Substitutions in a minibinder against a Chloroflexota HIT domain protein

The starting design was an 85-residue minibinder that laid two helices against a HIT domain-containing protein from Chloroflexota. All structures and binding effects were predictions drawn from computer-generated interfaces, and none was measured.

Target sequence: MRWMASYFFRFARSWLGSVLVGWLFSRFSFAIPVKRILETDTLMAFYHPQPSYPLHVLLVPKRKYKTVTDIANEDTELMKDIFGAVKKLVEMYELEKSSYRLITNGGNAQDVPQLHFHLIGEEYE

Starting design: DEEEEEEEEEEIIILIIMVILFAILRDLYAEIRERRRRRREAFRGDAGRSQADREDEALLKMIEKLQISLQIAYNLVEDRIRRRR

Structure prediction before any mutation:
């Protein structure tokens, strides 16, 4: 399969391939929700791609962690950034007036093997 | 320098593939969701919650997981490219 991947990348670098690739990217770049609502050196926040709640944000560490218990005691900046981001988002969307949940799935509940947190908010009255 | 530039070009191509795949998954999600909606309108009660409805629910969950995975991977690769510049 390496020769197929190499051949594919060689075509993409060609003048005709790069024009085609650029055109396709411009047509589809809006499909993925890439806007980062909040970003720190250790953490990114962006909207869930299929939200079921008025606010559904994903908080994702920039380093590789499989699950929350893989965060080491020494990862103090990440831990500060997680709760700092929650505080900022709760304030920004006024979630104290309604309800919010912070969830991270582990064990049998974890389906995506990259650590992330769900911040879920309901409409306020 | 040349090796780093080639790596970045490959990463950009991978990002484009991720966007295309995500768009395909988004369209598939909408199509299956609409199929479930039509089935539920046609069959009131337990008949509309058949084996087909359970299968579509599982497909929607799988597609959602793939979309989250692609979104995360896209953002991590894009962040790596930005930090390099």
């Amino acid at each position: 399969m390496r020769w197929m991947a190499s051949y594919f990348f060689r075509f993409a670098r060609s003048w005709l391939g790069s024009v085609l690739v650029g055109w396709l990217f411009s047509r589809f770049s809006f499909a993925i929700p890439v806007k980062r609502i909040l970003e720190t050196d250790t953490l990114m926040a962006f909207y869930h791609p299929q939200p079921s709640y008025p606010l559904h944000v994903l908080l994702v560490p920039k380093r590789k962690y499989k699950t929350v218990t893989d965060i080491a005691n020494e990862d103090t900046e990440l831990m500060k950034d997680i709760f700092g981001a929650v505080k900022k988002l709760v304030e920004m969307y006024e979630l104290e007036k309604s309800s919010y949940r912070l969830i991270t799935n582990g064990g049998n509940a974890q389906d995506v093997p990259q650590l992330h947190f769900h911040l879920i908010g309901e409409e306020y009255e | 320098d040349e090796e780093e530039e080639e790596e970045e070009e490959e990463e950009i191509i991978i990002l484009i593939i991720m966007v295309i795949l995500f768009a395909i998954l988004r369209d598939l999600y909408a199509e299956i969701r609409e199929r479930r909606r039509r089935r539920r309108e046609a069959f009131r009660g337990d008949a509309g919650r058949s084996q087909a409805d359970r299968e579509d629910e599982a497909l929607l969950k799988m597609i959602e997981k793939l979309q989250i995975s692609l979104q995360i991977a896209y953002n991590l690769v894009e962040d790596r490219i930005r930090r390099r510049r």

The binder's first helix followed a hydrophobic helical stretch of the target, from Phe9 to Phe28. Its second helix crossed target strands and loops bearing Phe46, Pro49 and Val60, then reached a charged patch formed by target Arg36, Glu39 and Lys62. In each round, a script made two substitutions in the parent, meaning the best binder so far.

In round 1, predicted binding worsened with isoleucine 20 to arginine and glutamate 78 to arginine. Binder Ile20 had rested against target Phe28, whereas arginine found no lasting partner. Binder Arg78 gave up the salt bridge to target Arg36 and only grazed Val34. Either the lost hydrophobic contact or the charge reversal may have been responsible.

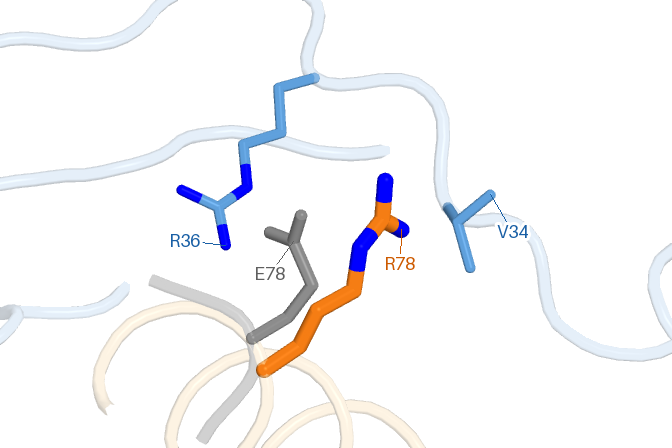
Glutamate 78 to arginine beside target Val34 and Arg36, with the old side chain gray, the new one orange and target residues blue. In every panel, a dashed line is a polar contact in that particular model; the text counts only contacts that most of the models share.

Round 2, isoleucine 72 to valine with arginine 83 to asparagine, was a step backward in modelled binding. The shorter valine still met target Val60 and Gln114 but no longer reached His116, perhaps filling the site less completely. Binder Asn83 did not keep the arginine's hydrogen bond to the backbone of target Asp41.

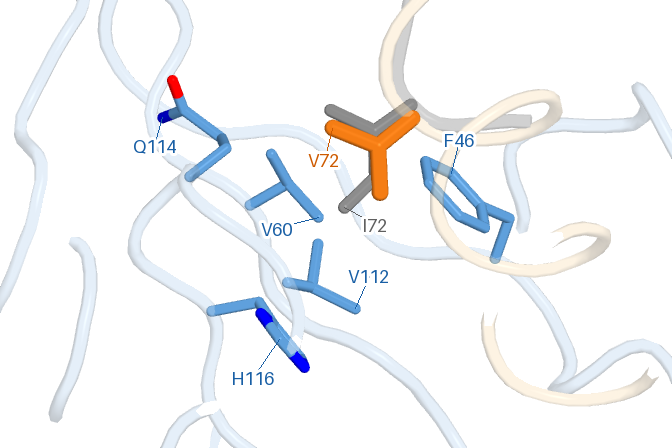
Isoleucine 72 to valine, with target Val60, Gln114 and His116.

In round 3, asparagine 75 to glutamine and glutamate 78 to proline were predicted to leave binding about unchanged. Binder Gln75 retained the asparagine's contacts with target Arg36, Met44 and Phe46 and added a hydrogen bond to the Val34 backbone. Proline, normally unfavorable within a helix, abandoned the salt bridge to target Arg36. Gains may have offset losses, or that bridge mattered little. The parent was kept.

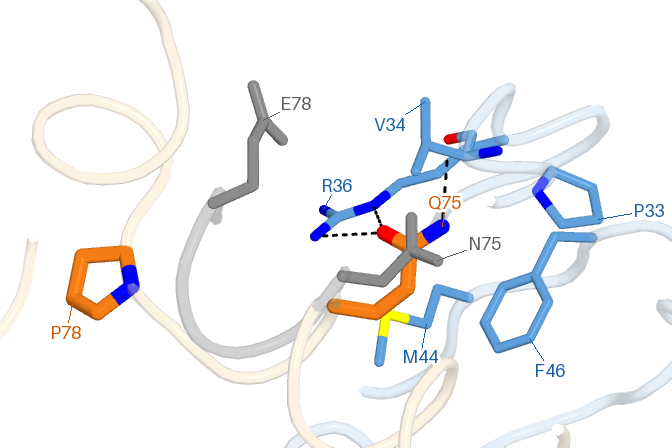
Asparagine 75 to glutamine and glutamate 78 to proline, with target Val34, Arg36, Met44 and Phe46.

When round 4 introduced isoleucine 14 to valine and glutamate 64 to tyrosine, computed affinity fell. Neither residue at binder position 14 engaged the target consistently, and tyrosine hydrogen-bonded to target His48 as glutamate had. Binder Gln67 slipped off target Pro49, but the contacts offered little further explanation.

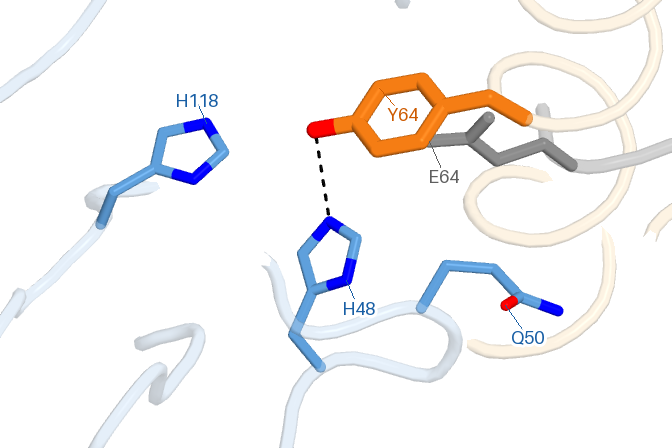
Glutamate 64 to tyrosine, with target His48, Gln50 and His118.

Following isoleucine 17 to tryptophan and phenylalanine 22 to asparagine in round 5, the binder was expected to bind less tightly. It could not be placed reliably, so its new contacts were unknown. Binder Ile17 had lacked a stable partner, but Phe22 had nestled among target Ala31, Ile32, Pro33 and Pro49, a nonpolar site that would plausibly suit a small amide poorly.

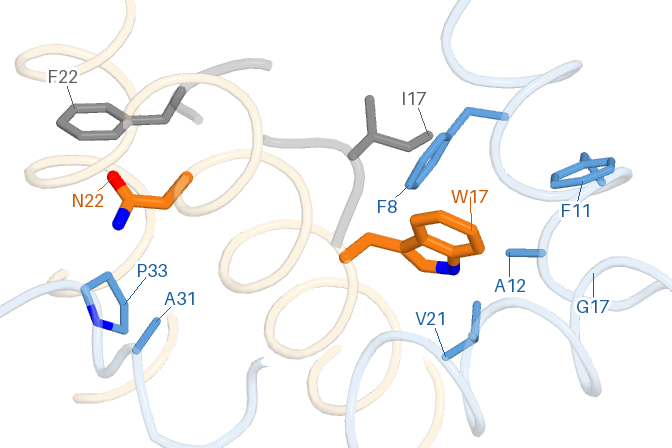
Phenylalanine 22 to asparagine and isoleucine 17 to tryptophan, with target Phe8, Val21, Ala31 and Pro33.

Predicted binding held in round 6 with leucine 76 to phenylalanine and arginine 83 to lysine, and the parent remained. The ring kept the leucine's contacts with target Met44 and Lys62 and also reached Gln114. Binder Lys83 lost the bond to target Asp41, and binder Ile72 left target His116. Both contacts had also vanished in round 2, so neither seemed indispensable.

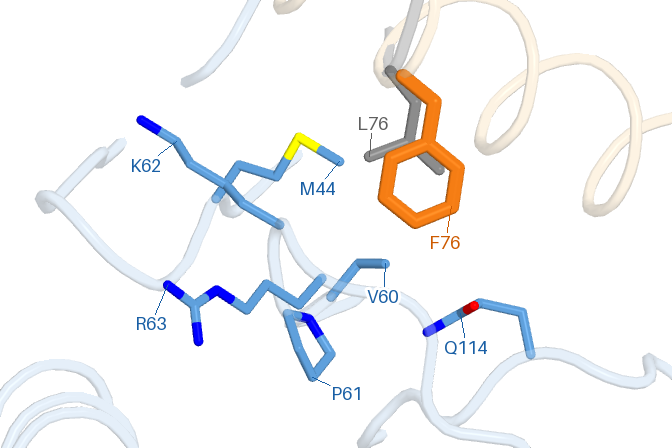
Leucine 76 to phenylalanine, with target Met44, Lys62 and Gln114.

Round 7, glutamate 64 to glutamine with isoleucine 72 to glutamine, was a large step backward in modelled binding and yielded no trustworthy arrangement of the complex. Glutamine could in principle preserve the hydrogen bond from binder position 64 to target His48. The likelier cost was a polar amide where isoleucine had lain against target Val60, although the substitutions were not tested separately.

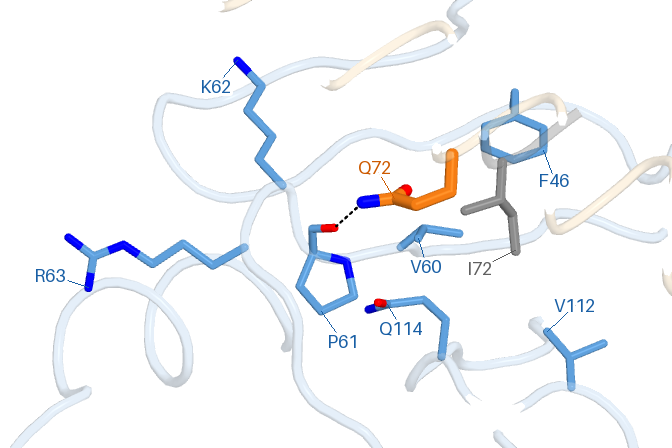
Isoleucine 72 to glutamine, with target Phe46, Val60, Val112 and Gln114.

In round 8, valine 19 to alanine and asparagine 75 to valine were predicted to strengthen binding greatly. Binder Ala19 stayed on target Phe28 but let go of Ile32. Binder Val75 shed the asparagine's hydrogen bonds to target Arg36 and fitted against Val34, Arg36, Met44 and Phe46. A compact hydrocarbon probably suited this largely nonpolar hollow better than an amide, which is costly to remove from water, but the alanine may also have contributed. This design became the parent.

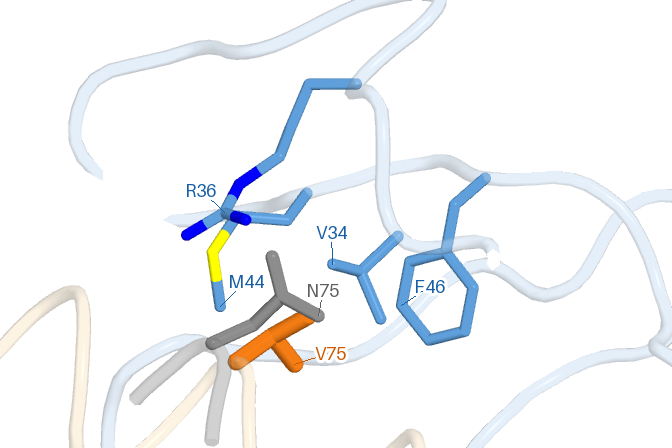
Asparagine 75 to valine, with target Val34, Arg36, Met44 and Phe46.

With lysine 65 to arginine and glutamine 71 to asparagine in round 9, computed affinity fell sharply. Arginine still touched target Asp111 but lacked the lysine's salt bridge. Binder Gln71 had hydrogen-bonded to the backbone of target Pro33 and Tyr47. Asparagine lost those bonds and the contact with target Pro49, suggesting that the same amide on a shorter side chain could not reach.

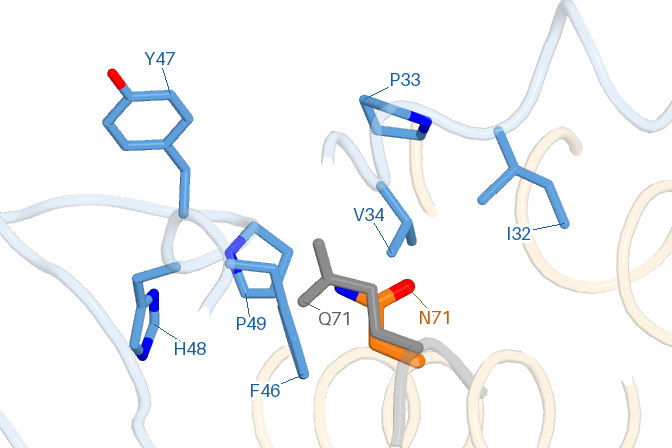
Glutamine 71 to asparagine, with target Pro33, Phe46, Tyr47 and Pro49.

After arginine 26 to histidine and glutamine 71 to glutamate in round 10, looser binding was expected. Binder position 26 merely brushed the target in either form. Glutamate had the length to stay against target Phe46 and Pro49, yet the backbone bonds were again missing, plausibly because a carboxylate cannot donate hydrogen bonds to carbonyl oxygens.

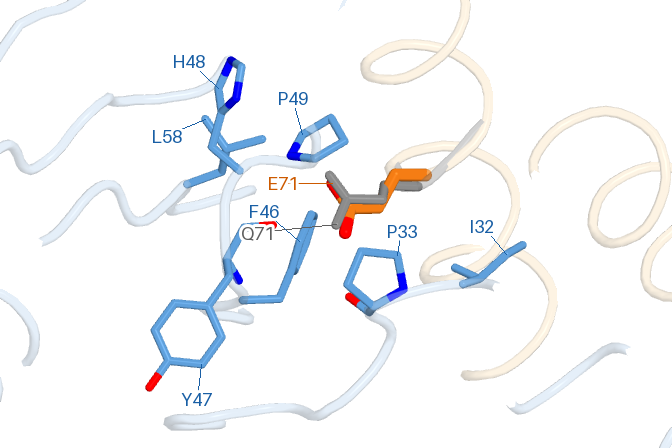
Glutamine 71 to glutamate, with target Pro33, Phe46, Tyr47 and Pro49.

In round 11, predicted binding held with glutamate 9 to leucine and isoleucine 16 to alanine, leaving the parent in place. Leucine forfeited the salt bridge to target Arg13, while alanine kept Phe25 but lost Val21 and Leu24. Binder Ile13 and Leu15 picked up target Val21 and Phe25, respectively, which may have compensated.

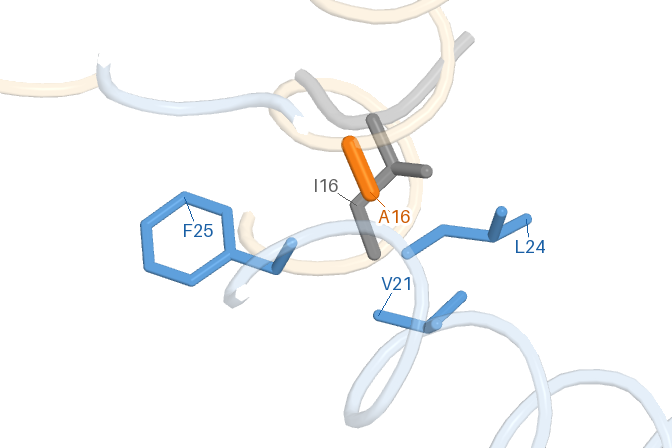
Isoleucine 16 to alanine, with target Val21, Leu24 and Phe25.

Round 12, glutamate 9 to phenylalanine with tyrosine 74 to leucine, fell behind the parent in modelled binding. Phenylalanine exchanged the bridge to target Arg13 for contact with Ala12, and binder Ile13 lost target Phe9 and Ala12. Binder Tyr74 had covered target Ile32 and Val34, whereas leucine only skimmed Val34. Since losing the bridge had been tolerated in round 11, reduced hydrophobic packing seemed the likelier cause.

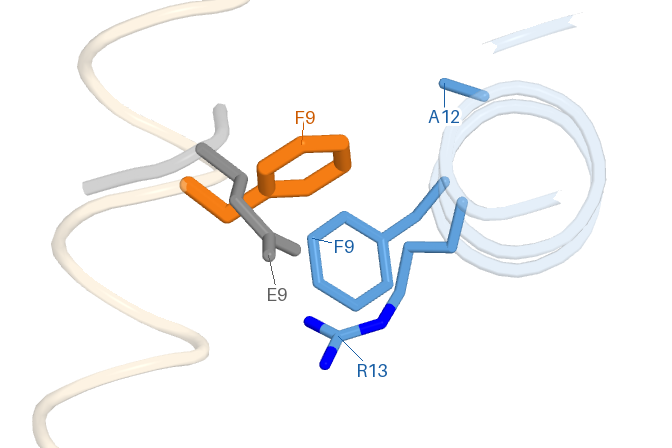
Glutamate 9 to phenylalanine, with target Phe9, Ala12 and Arg13.

In round 13, glutamate 6 to alanine and valine 75 to tyrosine were predicted to weaken binding. Alanine retained little of the glutamate's contact with target Arg13. Tyrosine gained a hydrogen bond to the target Pro33 backbone but lost Val34, while binder Gln71, Ile72 and Tyr74 each surrendered contact with the target. The large ring may have crowded its neighbors out of position.

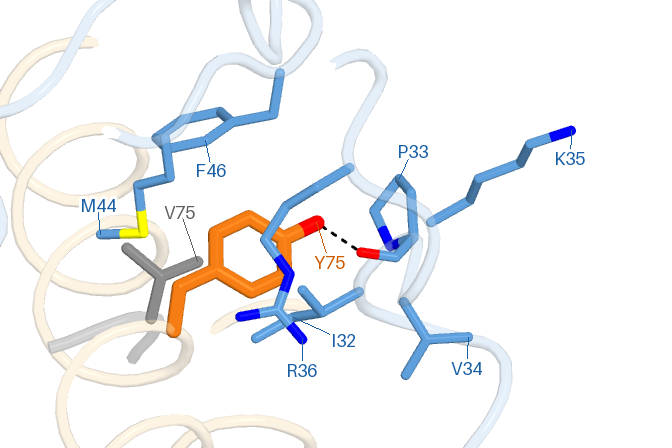
Valine 75 to tyrosine, with target Pro33, Val34, Arg36, Met44 and Phe46.

When round 14 brought in isoleucine 13 to tryptophan and tyrosine 74 to valine, computed affinity declined. Tryptophan kept target Ala12 and reached Val21, but left the Phe8 and Phe9 rings that isoleucine had touched. Binder Val74 met target Ile32 without Val34. Like leucine earlier, it appeared too small to span both.

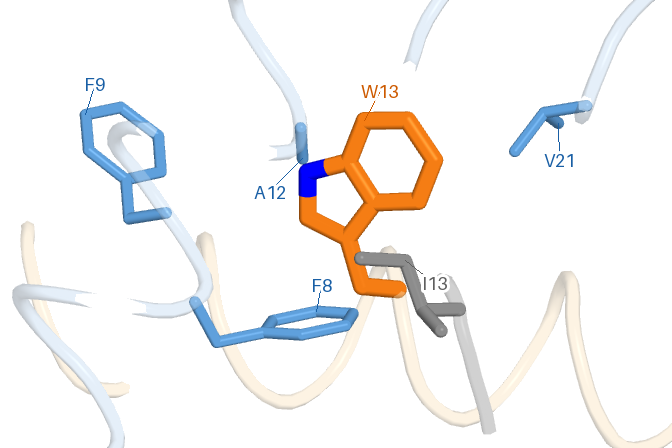
Isoleucine 13 to tryptophan, with target Phe8, Phe9, Ala12 and Val21.

Following isoleucine 13 to threonine and phenylalanine 22 to isoleucine in round 15, the binder was expected to hold the target less tightly. The more polar threonine lost its hold on target Phe8, Phe9 and Ala12. Binder Ile22 retained only Pro33 of the target site that phenylalanine had filled, suggesting that shape mattered there as well as hydrophobicity.

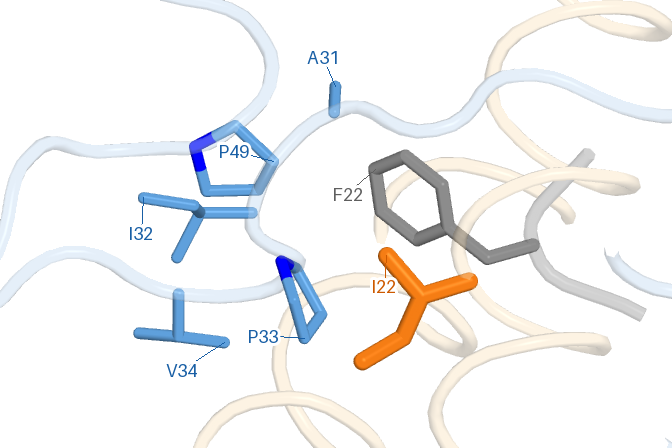
Phenylalanine 22 to isoleucine, with target Ala31, Ile32, Pro33 and Pro49.

Predicted binding was about the same in round 16 with isoleucine 16 to alanine and aspartate 79 to glutamine, so the parent stood. Alanine again touched only target Phe25, and binder Ile20 took over Leu24. Glutamine gave up target Met44 and the salt bridge to Lys62, but removed a negative charge near Glu39, effects that may have cancelled.

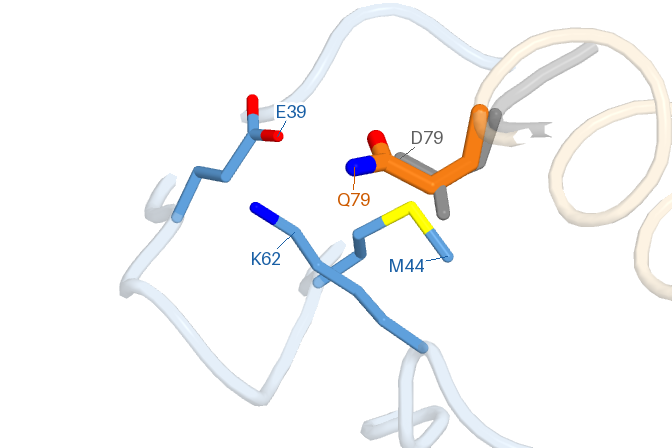
Aspartate 79 to glutamine, with target Glu39, Met44 and Lys62.

Round 17, lysine 65 to valine with aspartate 79 to glutamate, improved on the parent in modelled binding and replaced it. Valine touched target Asp111 without a salt bridge. Glutamate kept the bridge to target Lys62, remained near Glu39 and lost Met44. The contacts did not explain the gain, although glutamate generally favors helices more than aspartate does.

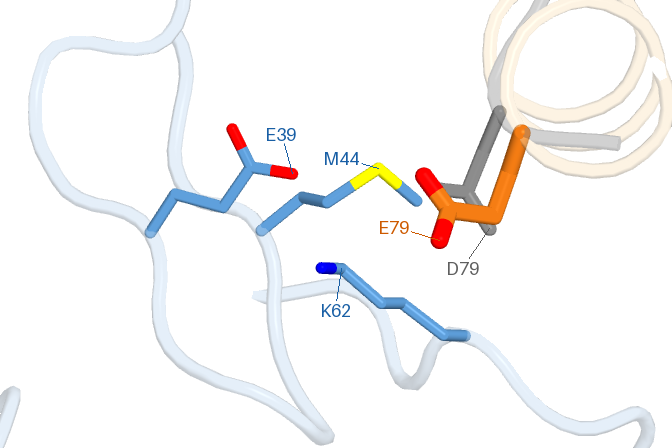
Aspartate 79 to glutamate, with target Glu39, Met44 and Lys62.

This was the best design overall, carrying Ala19 and Val75 from round 8 and Val65 and Glu79 from round 17. Its interface was modelled with confidence, and its predicted binding far surpassed that of the starting design.

Final design: DEEEEEEEEEEIIILIIMAILFAILRDLYAEIRERRRRRREAFRGDAGRSQADREDEALLKMIEVLQISLQIAYVLVEERIRRRR

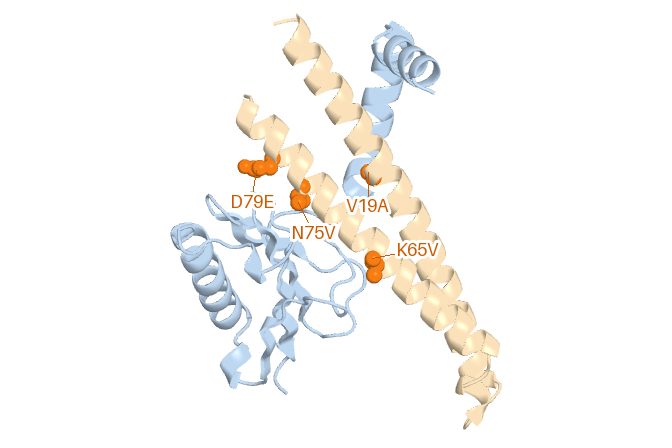
The final complex, with the target pale blue, the binder pale orange and side chains that differ from the start as orange spheres.

Because substitutions came in pairs, the preferences at individual positions remained inferences. The predictions favored a closely fitted hydrophobic interface. On the binder's second helix, this meant a compact valine at 75 against target Val34, Met44 and Phe46, isoleucine at 72 against Val60, and tyrosine at 74 across Ile32 and Val34. On the first, it meant phenylalanine at 22 between target Ala31 and Pro49 and isoleucine at 13 against Phe8 and Phe9. The clearest polar preference was glutamine at binder position 71, with the reach and donor group to bond to the target backbone.

Binder positions 16 and 19 accepted alanine, and the salt bridges from 9, 65 and 78 appeared dispensable, while glutamate at 79 beside target Lys62 accompanied a predicted gain. The predictions argued against polar side chains at binder positions 13, 20, 22 and 72, smaller ones at 22, 72 and 74, bulky rings at 13 and 75, a shortened or charged residue at 71, and positive charge at 78 near target Arg36.